Target: DNA binding domain protein, excisionase family, from Sulfobacillus.

Target sequence: MDSYPVLLTAQEAADILRVSRWRVYDLISQNVIPVIRFGRQVRIPRDKLWDLIQAPSPANPVRSRDGG

Starting nanobody (VHH) binder, numbered sequentially along the chain: EVQLVESGGGLVQPGGSLRLSCAASGSTISKYDVAWYRQAPGKGRELVAGIDIGGSLYYADSVKGRFTISRDNAKNTLYLQMNSLRPEDTAVYYCAFLRISGPGGPDIPYWGQGTLVTVSS

Co-folded model of the target and the binder:
């Protein structure tokens, strides 16, 4: 289940998101993906990445459907 | 110890050209995904162009056909040729070393200090 470390590299994040590393680099630079700094290195918190996978939907409550 | 120094920015008219250089020291450019980013006032930092370790090229749609990324491994230098410049290209441009081969290296960029490009009519 937890085959990825708690702090991810850009390639690991790209694999999870199923996008290129270039897309991950772009999302980091746009402040869409949060990062943690270790001096000159930056890592992506796995838990924050999972939040992004869940969060992009609008904050609408689930509307009940009348059968339609 | 990885140091990246950008140069070549300046004031240019719309339709003009500039060539940016990024001189690297402390590590070898050929071992990284290397890229140019830019940051316009009030916006986030945007990936513009990249060369991965295998030599494959990436361009953002906004610059495709106008900008050319290249590298000179012997000089340890990354370049960005920018043609047909527009006011929307005005930004501080940063070069970045992104990925090292192997598990121990940084995946998030080493950055230079940036070089300002102003495209003004």
């Amino acid at each position: 289940m937890d085959s990825y470390p708690v702090l991810l590299t850009a390639q690991e994040a790209a694999d999870i998101l199923r996008v290129s590393r270039w897309r991950v680099y772009d999302l980091i630079s746009q402040n869409v993906i949060p990062v943690i700094r270790f001096g000159r290195q930056v890592r992506i918190p796995r838990d924050k990445l999972w939040d992004l996978i869940q969060a992009p939907s609008p904050a609408n409550p689930v509307r009940s459907r009348d059968g339609g | 110890e990885v140091q990246l120094v950008e140069s070549g920015g300046g004031l240019v008219q719309p339709g003009g050209s500039l060539r940016l250089s990024c001189a690297a020291s402390g590590s070898t450019i050929s071992k990284y995904d290397v890229a140019w980013y830019r940051q316009a006032p009030g916006k986030g930092r945007e990936l513009v162009a990249g060369i991965d370790i295998g030599g494959s090229l990436y361009y953002a749609d906004s610059v495709k056909g106008r900008f050319t990324i290249s590298r000179d491994n012997a000089k340890n230098t990354l370049y960005l040729q920018m043609n047909s410049l527009r006011p929307e290209d005005t930004a501080v441009y940063y070069c970045a070393f992104l990925r090292i081969s192997g598990p121990g290296g940084p995946d998030i960029p080493y950055w230079g200090q940036g070089t300002l490009v102003t495209v003004s009519s």

The effect of each edit was inferred from predicted structures, so all contacts and outcomes were computed rather than measured.

Round 1 applied p.Asp33Leu/p.Pro106Gly to the binder's CDR1 and CDR3. The starting design had no reliable pose, so neither original residue had assignable contacts. With these edits in place, the binder was predicted to underperform the starting design, which remained the current lead. The variant also lacked a reliable pose, leaving the decline unexplained.

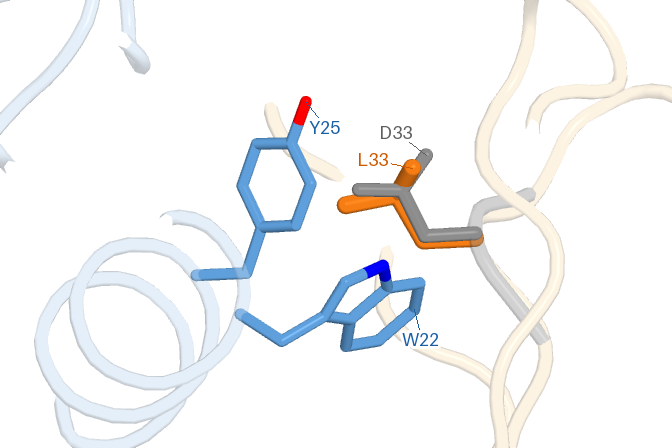
Close-up of p.Asp33Leu near target Trp22 and Tyr25, with the old binder laid onto the new pose (old side chain gray, new one orange, target residues blue). Throughout, dashed lines are the polar contacts of just the one model drawn; the text follows the consensus of the predictions, so the two can differ.

Round 2 introduced p.Asp107Leu in CDR3, where the aspartate likewise had no assignable contacts. Predicted binding after this edit was better than that of the current lead, and the edit was kept. A defined pose emerged, with Leu107 packing against target Tyr25, in a helix, and Val42, in a strand, and forming a backbone-to-backbone hydrogen bond with Val42. This largely nonpolar patch probably suited leucine better than a carboxylate, which is costly to bury.

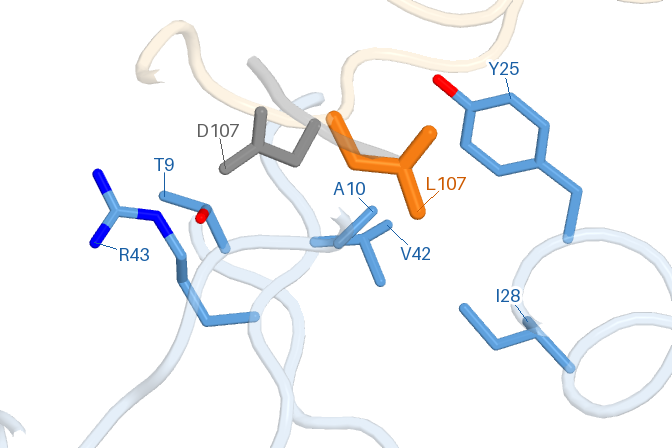
Close-up of p.Asp107Leu with target Tyr25, Ile28 and Val42.

Round 3 combined p.Gly50Glu/p.Leu107Ile/p.Tyr110His. Gly50 in CDR2 had grazed target Trp22, Leu107 had held Tyr25 and Val42, and Tyr110 in CDR3 had rested against target Arg40. Checked in silico, the combination looked like a major downgrade and was dropped. No dependable pose remained. Glutamate may have crowded Trp22, or the branching of isoleucine may have fitted poorly, but the effects could not be separated.

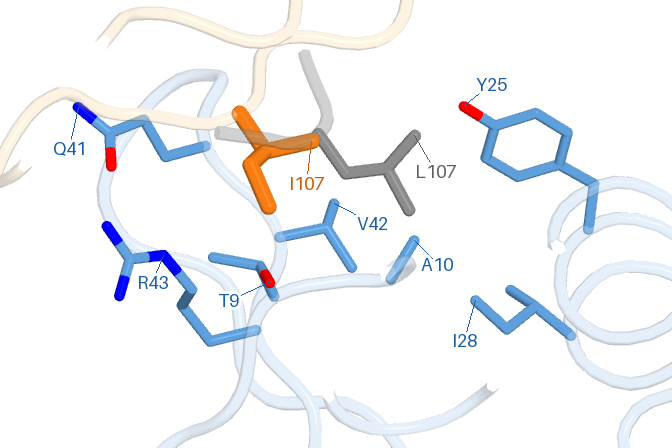
Close-up of p.Leu107Ile, laid onto the earlier pose, with target Tyr25, Ile28 and Val42.

Round 4 tested p.Asp52Leu/p.Leu107Ser. Asp52 in CDR2 had packed against target Trp22, and Leu107 against Tyr25 and Val42. The predicted outcome for engagement of the target was a large loss, and the current lead stood. The binder could no longer be placed with confidence. Small, polar serine probably could not replace leucine's packing, although the edit at 52 may also have contributed.

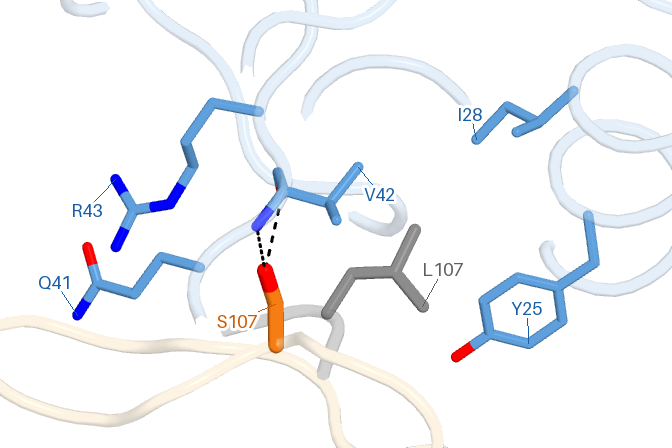
Close-up of p.Leu107Ser with target Tyr25, Ile28 and Val42.

Round 5 paired p.Asp52Leu/p.Leu98Ile, altering the aspartate beside target Trp22 and a CDR3 leucine that had lain against target Tyr25. This form of the binder was predicted to grip the target far less tightly and was discarded. Its pose was uncertain. Removing a charge was the more drastic chemical change, but the leucine isomer could not be ruled out as a cause.

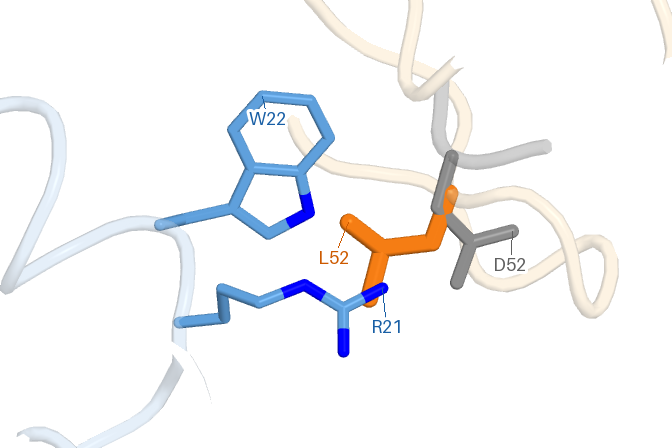
Close-up of p.Asp52Leu with target Arg21 and Trp22.

Round 6 made p.Arg99Ile/p.Gly105Tyr/p.Leu107Arg, all in CDR3. Arg99 had made no consistent contact, Gly105 had brushed target Thr9, and Leu107 had occupied the Tyr25 and Val42 patch. With these edits in place, the modelled binder fell far short of the current lead, which was retained. No reliable pose was found. A charge on that patch was a plausible cause, though the other edits were not tested separately.

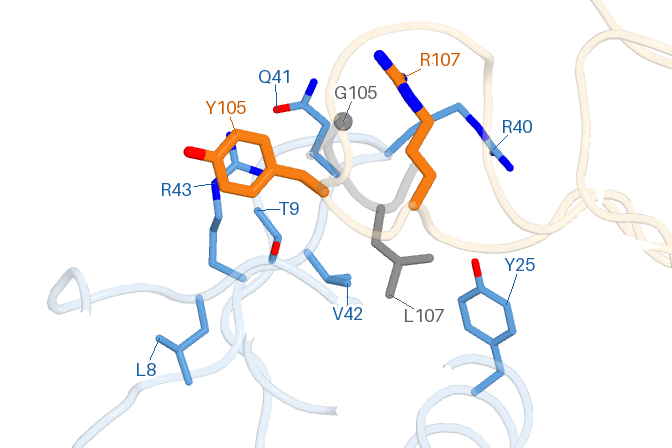
Close-up of p.Leu107Arg and p.Gly105Tyr with target Thr9, Tyr25, Val42 and Arg43.

Round 7 tested p.Asp52Val/p.Gly104Leu. Asp52 had lain against target Trp22, while Gly104 in CDR3 had only skimmed target Thr9. Predicted binding was far worse than that of the current lead, and neither edit was kept. The pose became indeterminate. Losing the aspartate may have mattered, as may losing a glycine, which permits backbone turns that leucine disfavors.

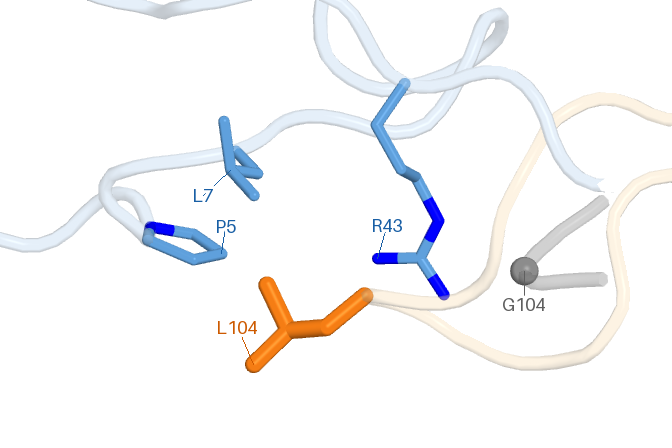
Close-up of p.Gly104Leu, laid onto the earlier pose, with target Pro5, Leu7 and Arg43.

Round 8 introduced p.Gly105Asp/p.Pro109Phe in CDR3. Gly105 had lightly touched target Thr9, and Pro109 had packed against target Val42. Checked in silico, the pair looked like an upgrade and was carried forward. Phe109 covered target Ile28 as well as Val42 and formed a backbone hydrogen bond with the main chain of Arg40, while Asp105 grazed target Arg43. Binder Leu107 lost its packing on Val42, and Ile108 its packing on target Gln41. Phenylalanine offers a broad nonpolar face and the backbone NH that proline lacks, which may explain the gain, although it was not tested alone.

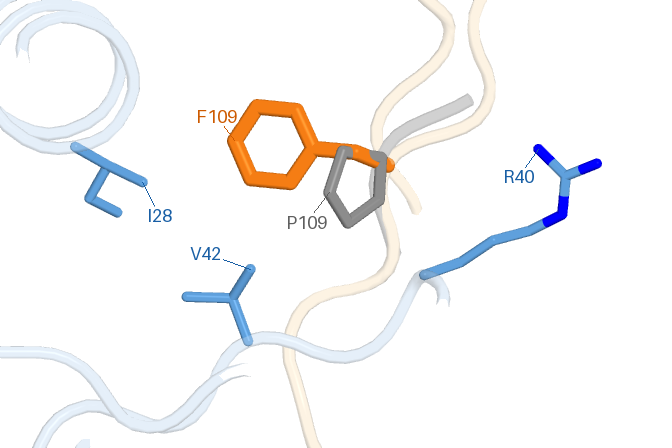
Close-up of p.Pro109Phe with target Ile28, Arg40 and Val42.

Round 9 combined p.Asp52Met/p.Pro106Tyr. Asp52 had contacted target Trp22, and Pro106 had sat against Gln41 and Arg43 of the target strand. The computed outcome for target engagement was a large loss, so the current lead was unchanged. Without a trustworthy pose, the loss could not be assigned to either position.

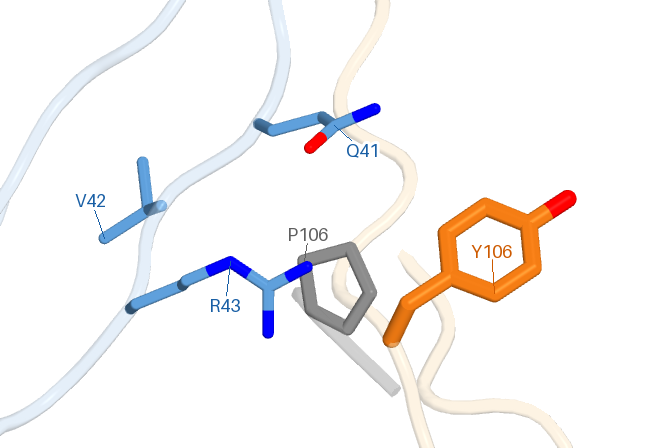
Close-up of p.Pro106Tyr, laid onto the earlier pose, with target Gln41, Val42 and Arg43.

Round 10 tested p.Pro106Tyr alone, replacing the proline that lay against target Gln41 and Arg43. This form was predicted to grip the target much less tightly and was set aside. Tyr106 packed against the same residues, so the contacts did not explain the drop. In this background, the loop may have depended on proline's rigidity.

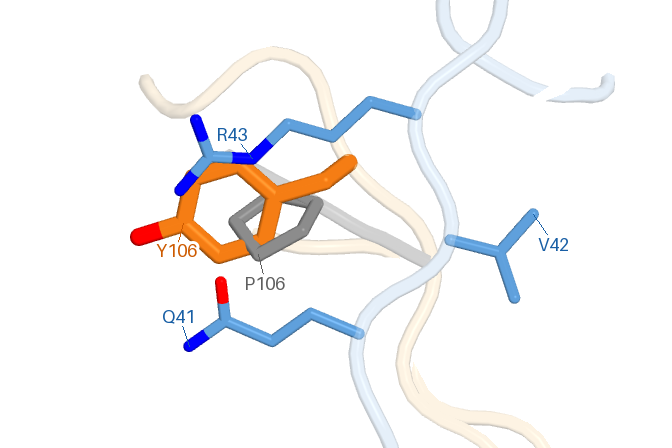
Close-up of p.Pro106Tyr with target Gln41, Val42 and Arg43.

Round 11 made p.Leu98Ile/p.Ile100Asp/p.Pro106Tyr in CDR3. Leu98 had packed against target Tyr25, Ile100 had grazed Arg21 and Tyr25, and Pro106 had rested on Gln41 and Arg43. With these edits in place, the binder was predicted to outbind the current lead and replaced it. Ile98 and Tyr106 kept their predecessors' partners. Asp100 packed against target Thr9, Ala10 and Arg21 and hydrogen-bonded to the backbone of Ala10 and Gln11, while binder Leu107 gained packing on Ala10 and Val42. A carboxylate suits the exposed backbone NH groups at the start of a helix, making Asp100 a likely, though not isolated, contributor. The effect of Tyr106, unfavorable alone, apparently depended on its context or was outweighed.

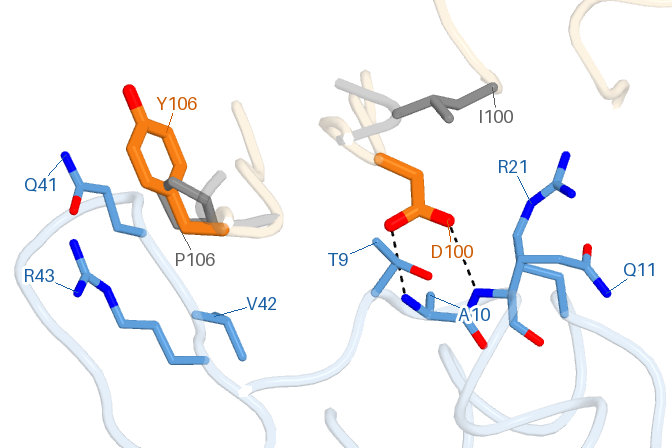
Close-up of p.Ile100Asp and p.Pro106Tyr with target Thr9, Ala10, Gln11, Arg21, Gln41 and Arg43.

Round 12 tested p.Asp105Arg/p.Leu107Glu/p.Phe109Leu. Asp105 by then had no stable contact. Leu107 had packed against target Ala10, Tyr25 and Val42, and Phe109 against Val42, with backbone bonds to Val42 and Arg40 respectively. Predicted binding was far worse than that of the current lead, and the edits were dropped. Glu107 and Leu109 made only glancing contacts, without those backbone bonds. Arg105 grazed target Arg43, and binder Ile108 came away from Arg40. A charge at 107 and a smaller side chain at 109 probably loosened the loop from the target strand.

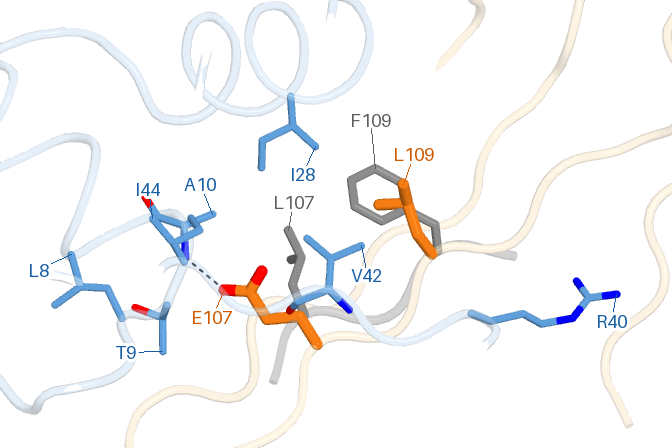
Close-up of p.Leu107Glu and p.Phe109Leu with target Ala10, Ile28, Arg40 and Val42.

Round 13 paired p.Gly50Lys/p.Tyr110Ile. Gly50 had lightly touched target Trp22, and Tyr110 had packed against target Arg40. Checked in silico, the pair looked like a severe downgrade and was not kept. The pose was unresolved. As in round 3, there may have been no room for a long, charged side chain at 50, or Arg40 may have favored the tyrosine ring.

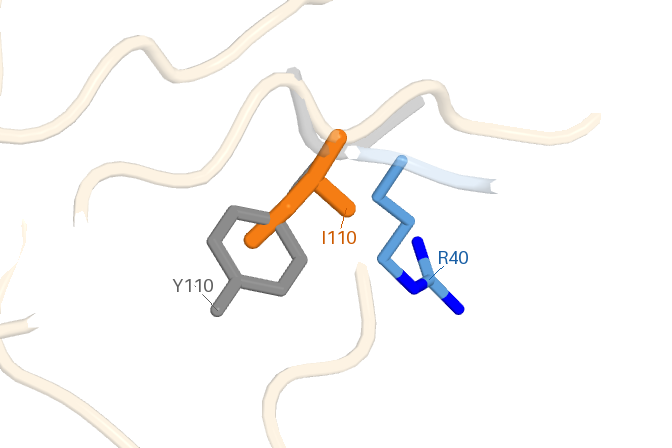
Close-up of p.Tyr110Ile, laid onto the earlier pose, with target Arg40.

Round 14 introduced p.Pro103Arg/p.Ile108Thr in CDR3. Pro103 had made no lasting contact, and Ile108 had packed against target Arg40. The predicted outcome for target engagement was an improvement, and this variant became the current lead. Arg103 found no steady partner, Thr108 only brushed Arg40, and binder Asp105 gained packing on target Leu7. Asp100 lost its packing on Ala10 and its bond to Gln11, and Leu107 its packing on Val42. These contacts did not account for the gain.

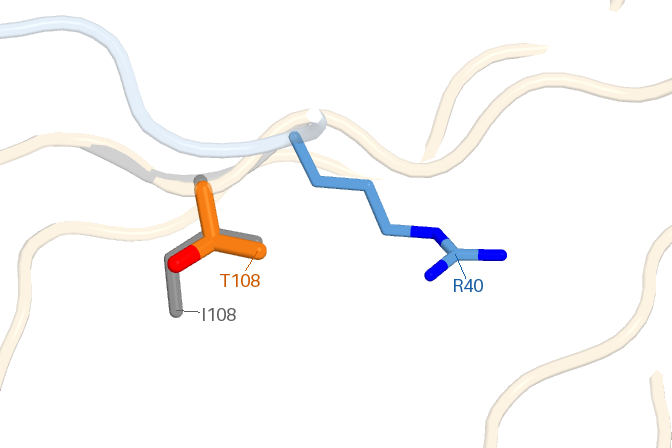
Close-up of p.Ile108Thr with target Arg40.

Round 15 tested p.Asp52Met/p.Gly104Leu. In the current lead, Asp52 formed a salt bridge with target Arg21 besides packing on Trp22, and Gly104 skimmed target Leu7, Leu8 and Thr9. This form was predicted to grip the target far less tightly and was discarded. Met52 packed against Arg21 and Trp22, Leu104 made no steady contact, and binder Thr108 settled against target Arg40. Packing probably could not replace the charge pair, though the lost glycine may also have mattered.

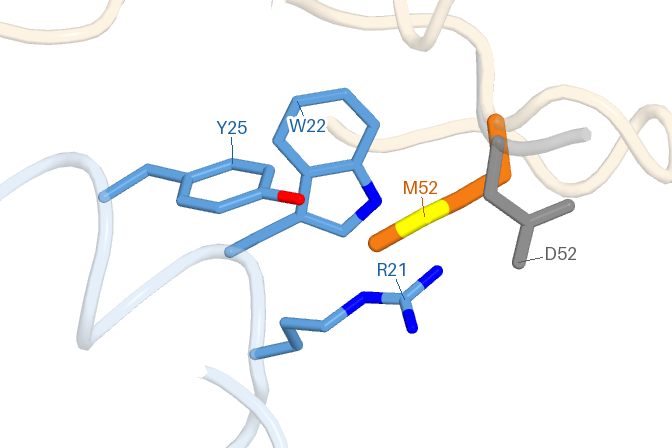
Close-up of p.Asp52Met with target Arg21, Trp22 and Tyr25.

Round 16 made p.Gly102Pro, at a CDR3 position with no consistent target contact. With this edit in place, the binder was predicted to roughly match the current lead, which was retained. Pro102 also stayed clear of the target, suggesting that this part of the loop tolerated stiffening without benefiting from it.

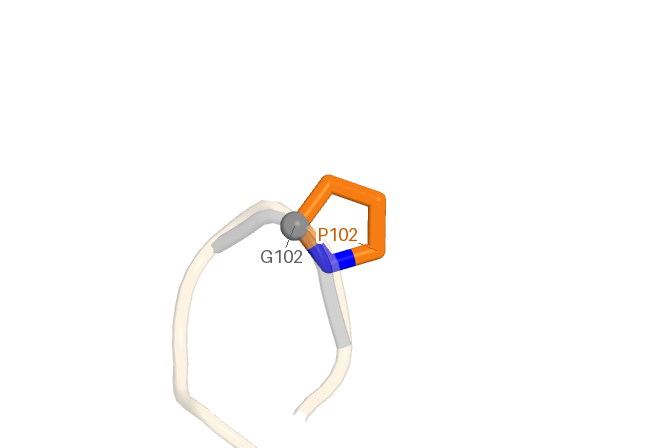
Close-up of p.Gly102Pro, with no target residue near enough to be drawn.

Round 17 combined p.Asp52Leu/p.Asp105Ile. Asp52 had paired with target Arg21 and touched Trp22, and Asp105 had packed against target Leu7. Predicted binding was far worse than that of the current lead, and both edits were dropped. Leu52 kept only the Trp22 contact, and Ile105 grazed Leu7 and Arg43. Binder Arg45 gained a backbone hydrogen bond to target Gln30, and Thr108 packed on Arg40. Removing acidic groups near target arginines probably outweighed those additions.

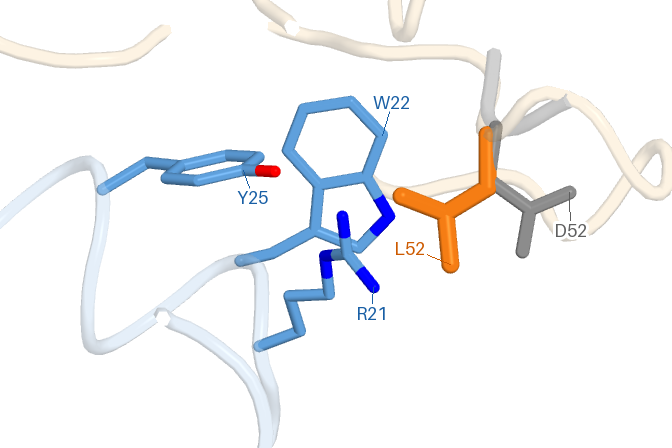
Close-up of p.Asp52Leu with target Arg21, Trp22 and Tyr25.

Round 18 tested p.Asp52Met/p.Arg99Asp. Asp52 had engaged target Arg21 and Trp22, while Arg99 had no steady partner. Checked in silico, the pair looked like a downgrade and was not adopted. Met52 packed against both residues without a salt bridge, and Asp99 made no stable contact. Binder Asp100 exchanged its hydrogen bond to target Ala10 for one to Tyr25, and Thr108 packed on Arg40. The missing charge at 52 was again a likely cause, although that position was never edited alone.

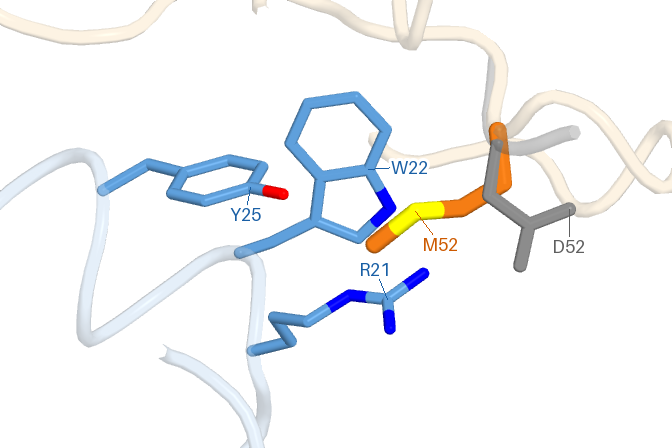
Close-up of p.Asp52Met with target Arg21, Trp22 and Tyr25.

The best design was that of round 14, carrying p.Leu98Ile/p.Ile100Asp/p.Pro103Arg/p.Gly105Asp/p.Pro106Tyr/p.Asp107Leu/p.Ile108Thr/p.Pro109Phe, all in CDR3. It had a confidently modelled interface and was predicted to bind far better than the starting design.

Final sequence: EVQLVESGGGLVQPGGSLRLSCAASGSTISKYDVAWYRQAPGKGRELVAGIDIGGSLYYADSVKGRFTISRDNAKNTLYLQMNSLRPEDTAVYYCAFIRDSGRGDYLTFYWGQGTLVTVSS

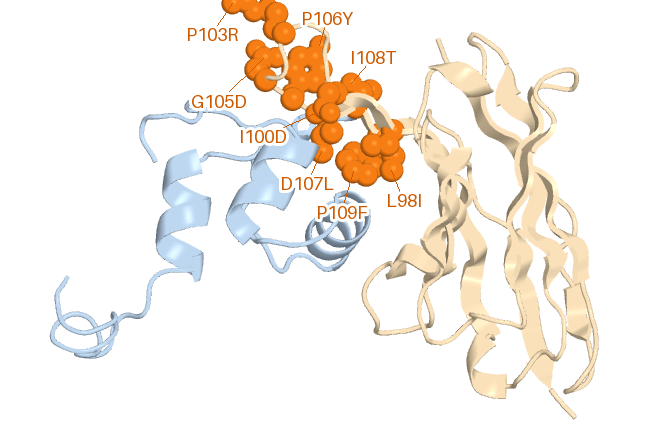
The whole final complex, with the target pale blue, the binder pale orange and side chains differing from the start shown as orange spheres.

Overall, the predictions favored a CDR3 running along the target strand, with backbone bonds from binder Leu107 to target Val42 and from Phe109 to Arg40. Nonpolar side chains suited the adjoining surface: Leu107 on target Ala10 and Tyr25, Phe109 on Ile28 and Val42, and Ile98 on Tyr25. Binder Tyr106 lay against target Gln41 and Arg43, and Tyr110 against Arg40. Only the leucine at 107 was shown to help as a single edit.

Acidic residues were favored around this core. Binder Asp33 and Asp52 formed salt bridges with target Arg21, and Glu1 with Arg40, while Asp33 also hydrogen-bonded to Tyr25 and Asp100 to the backbone of Ala10. Target Trp22 was surrounded by binder Asp33, Ala35, Leu47, Asp52 and Tyr58. The framework also met the target helix, with Tyr37 and Arg45 at Ser29 and Leu47 at Asp26.

The predictions disfavored Tyr106 introduced on its own. They also disfavored, always in combination with other edits, nonpolar replacements for Asp33 or Asp52, charged or polar residues or isoleucine at 107, leucine in place of Gly104 or Phe109, long charged side chains at 50, and loss of Tyr110.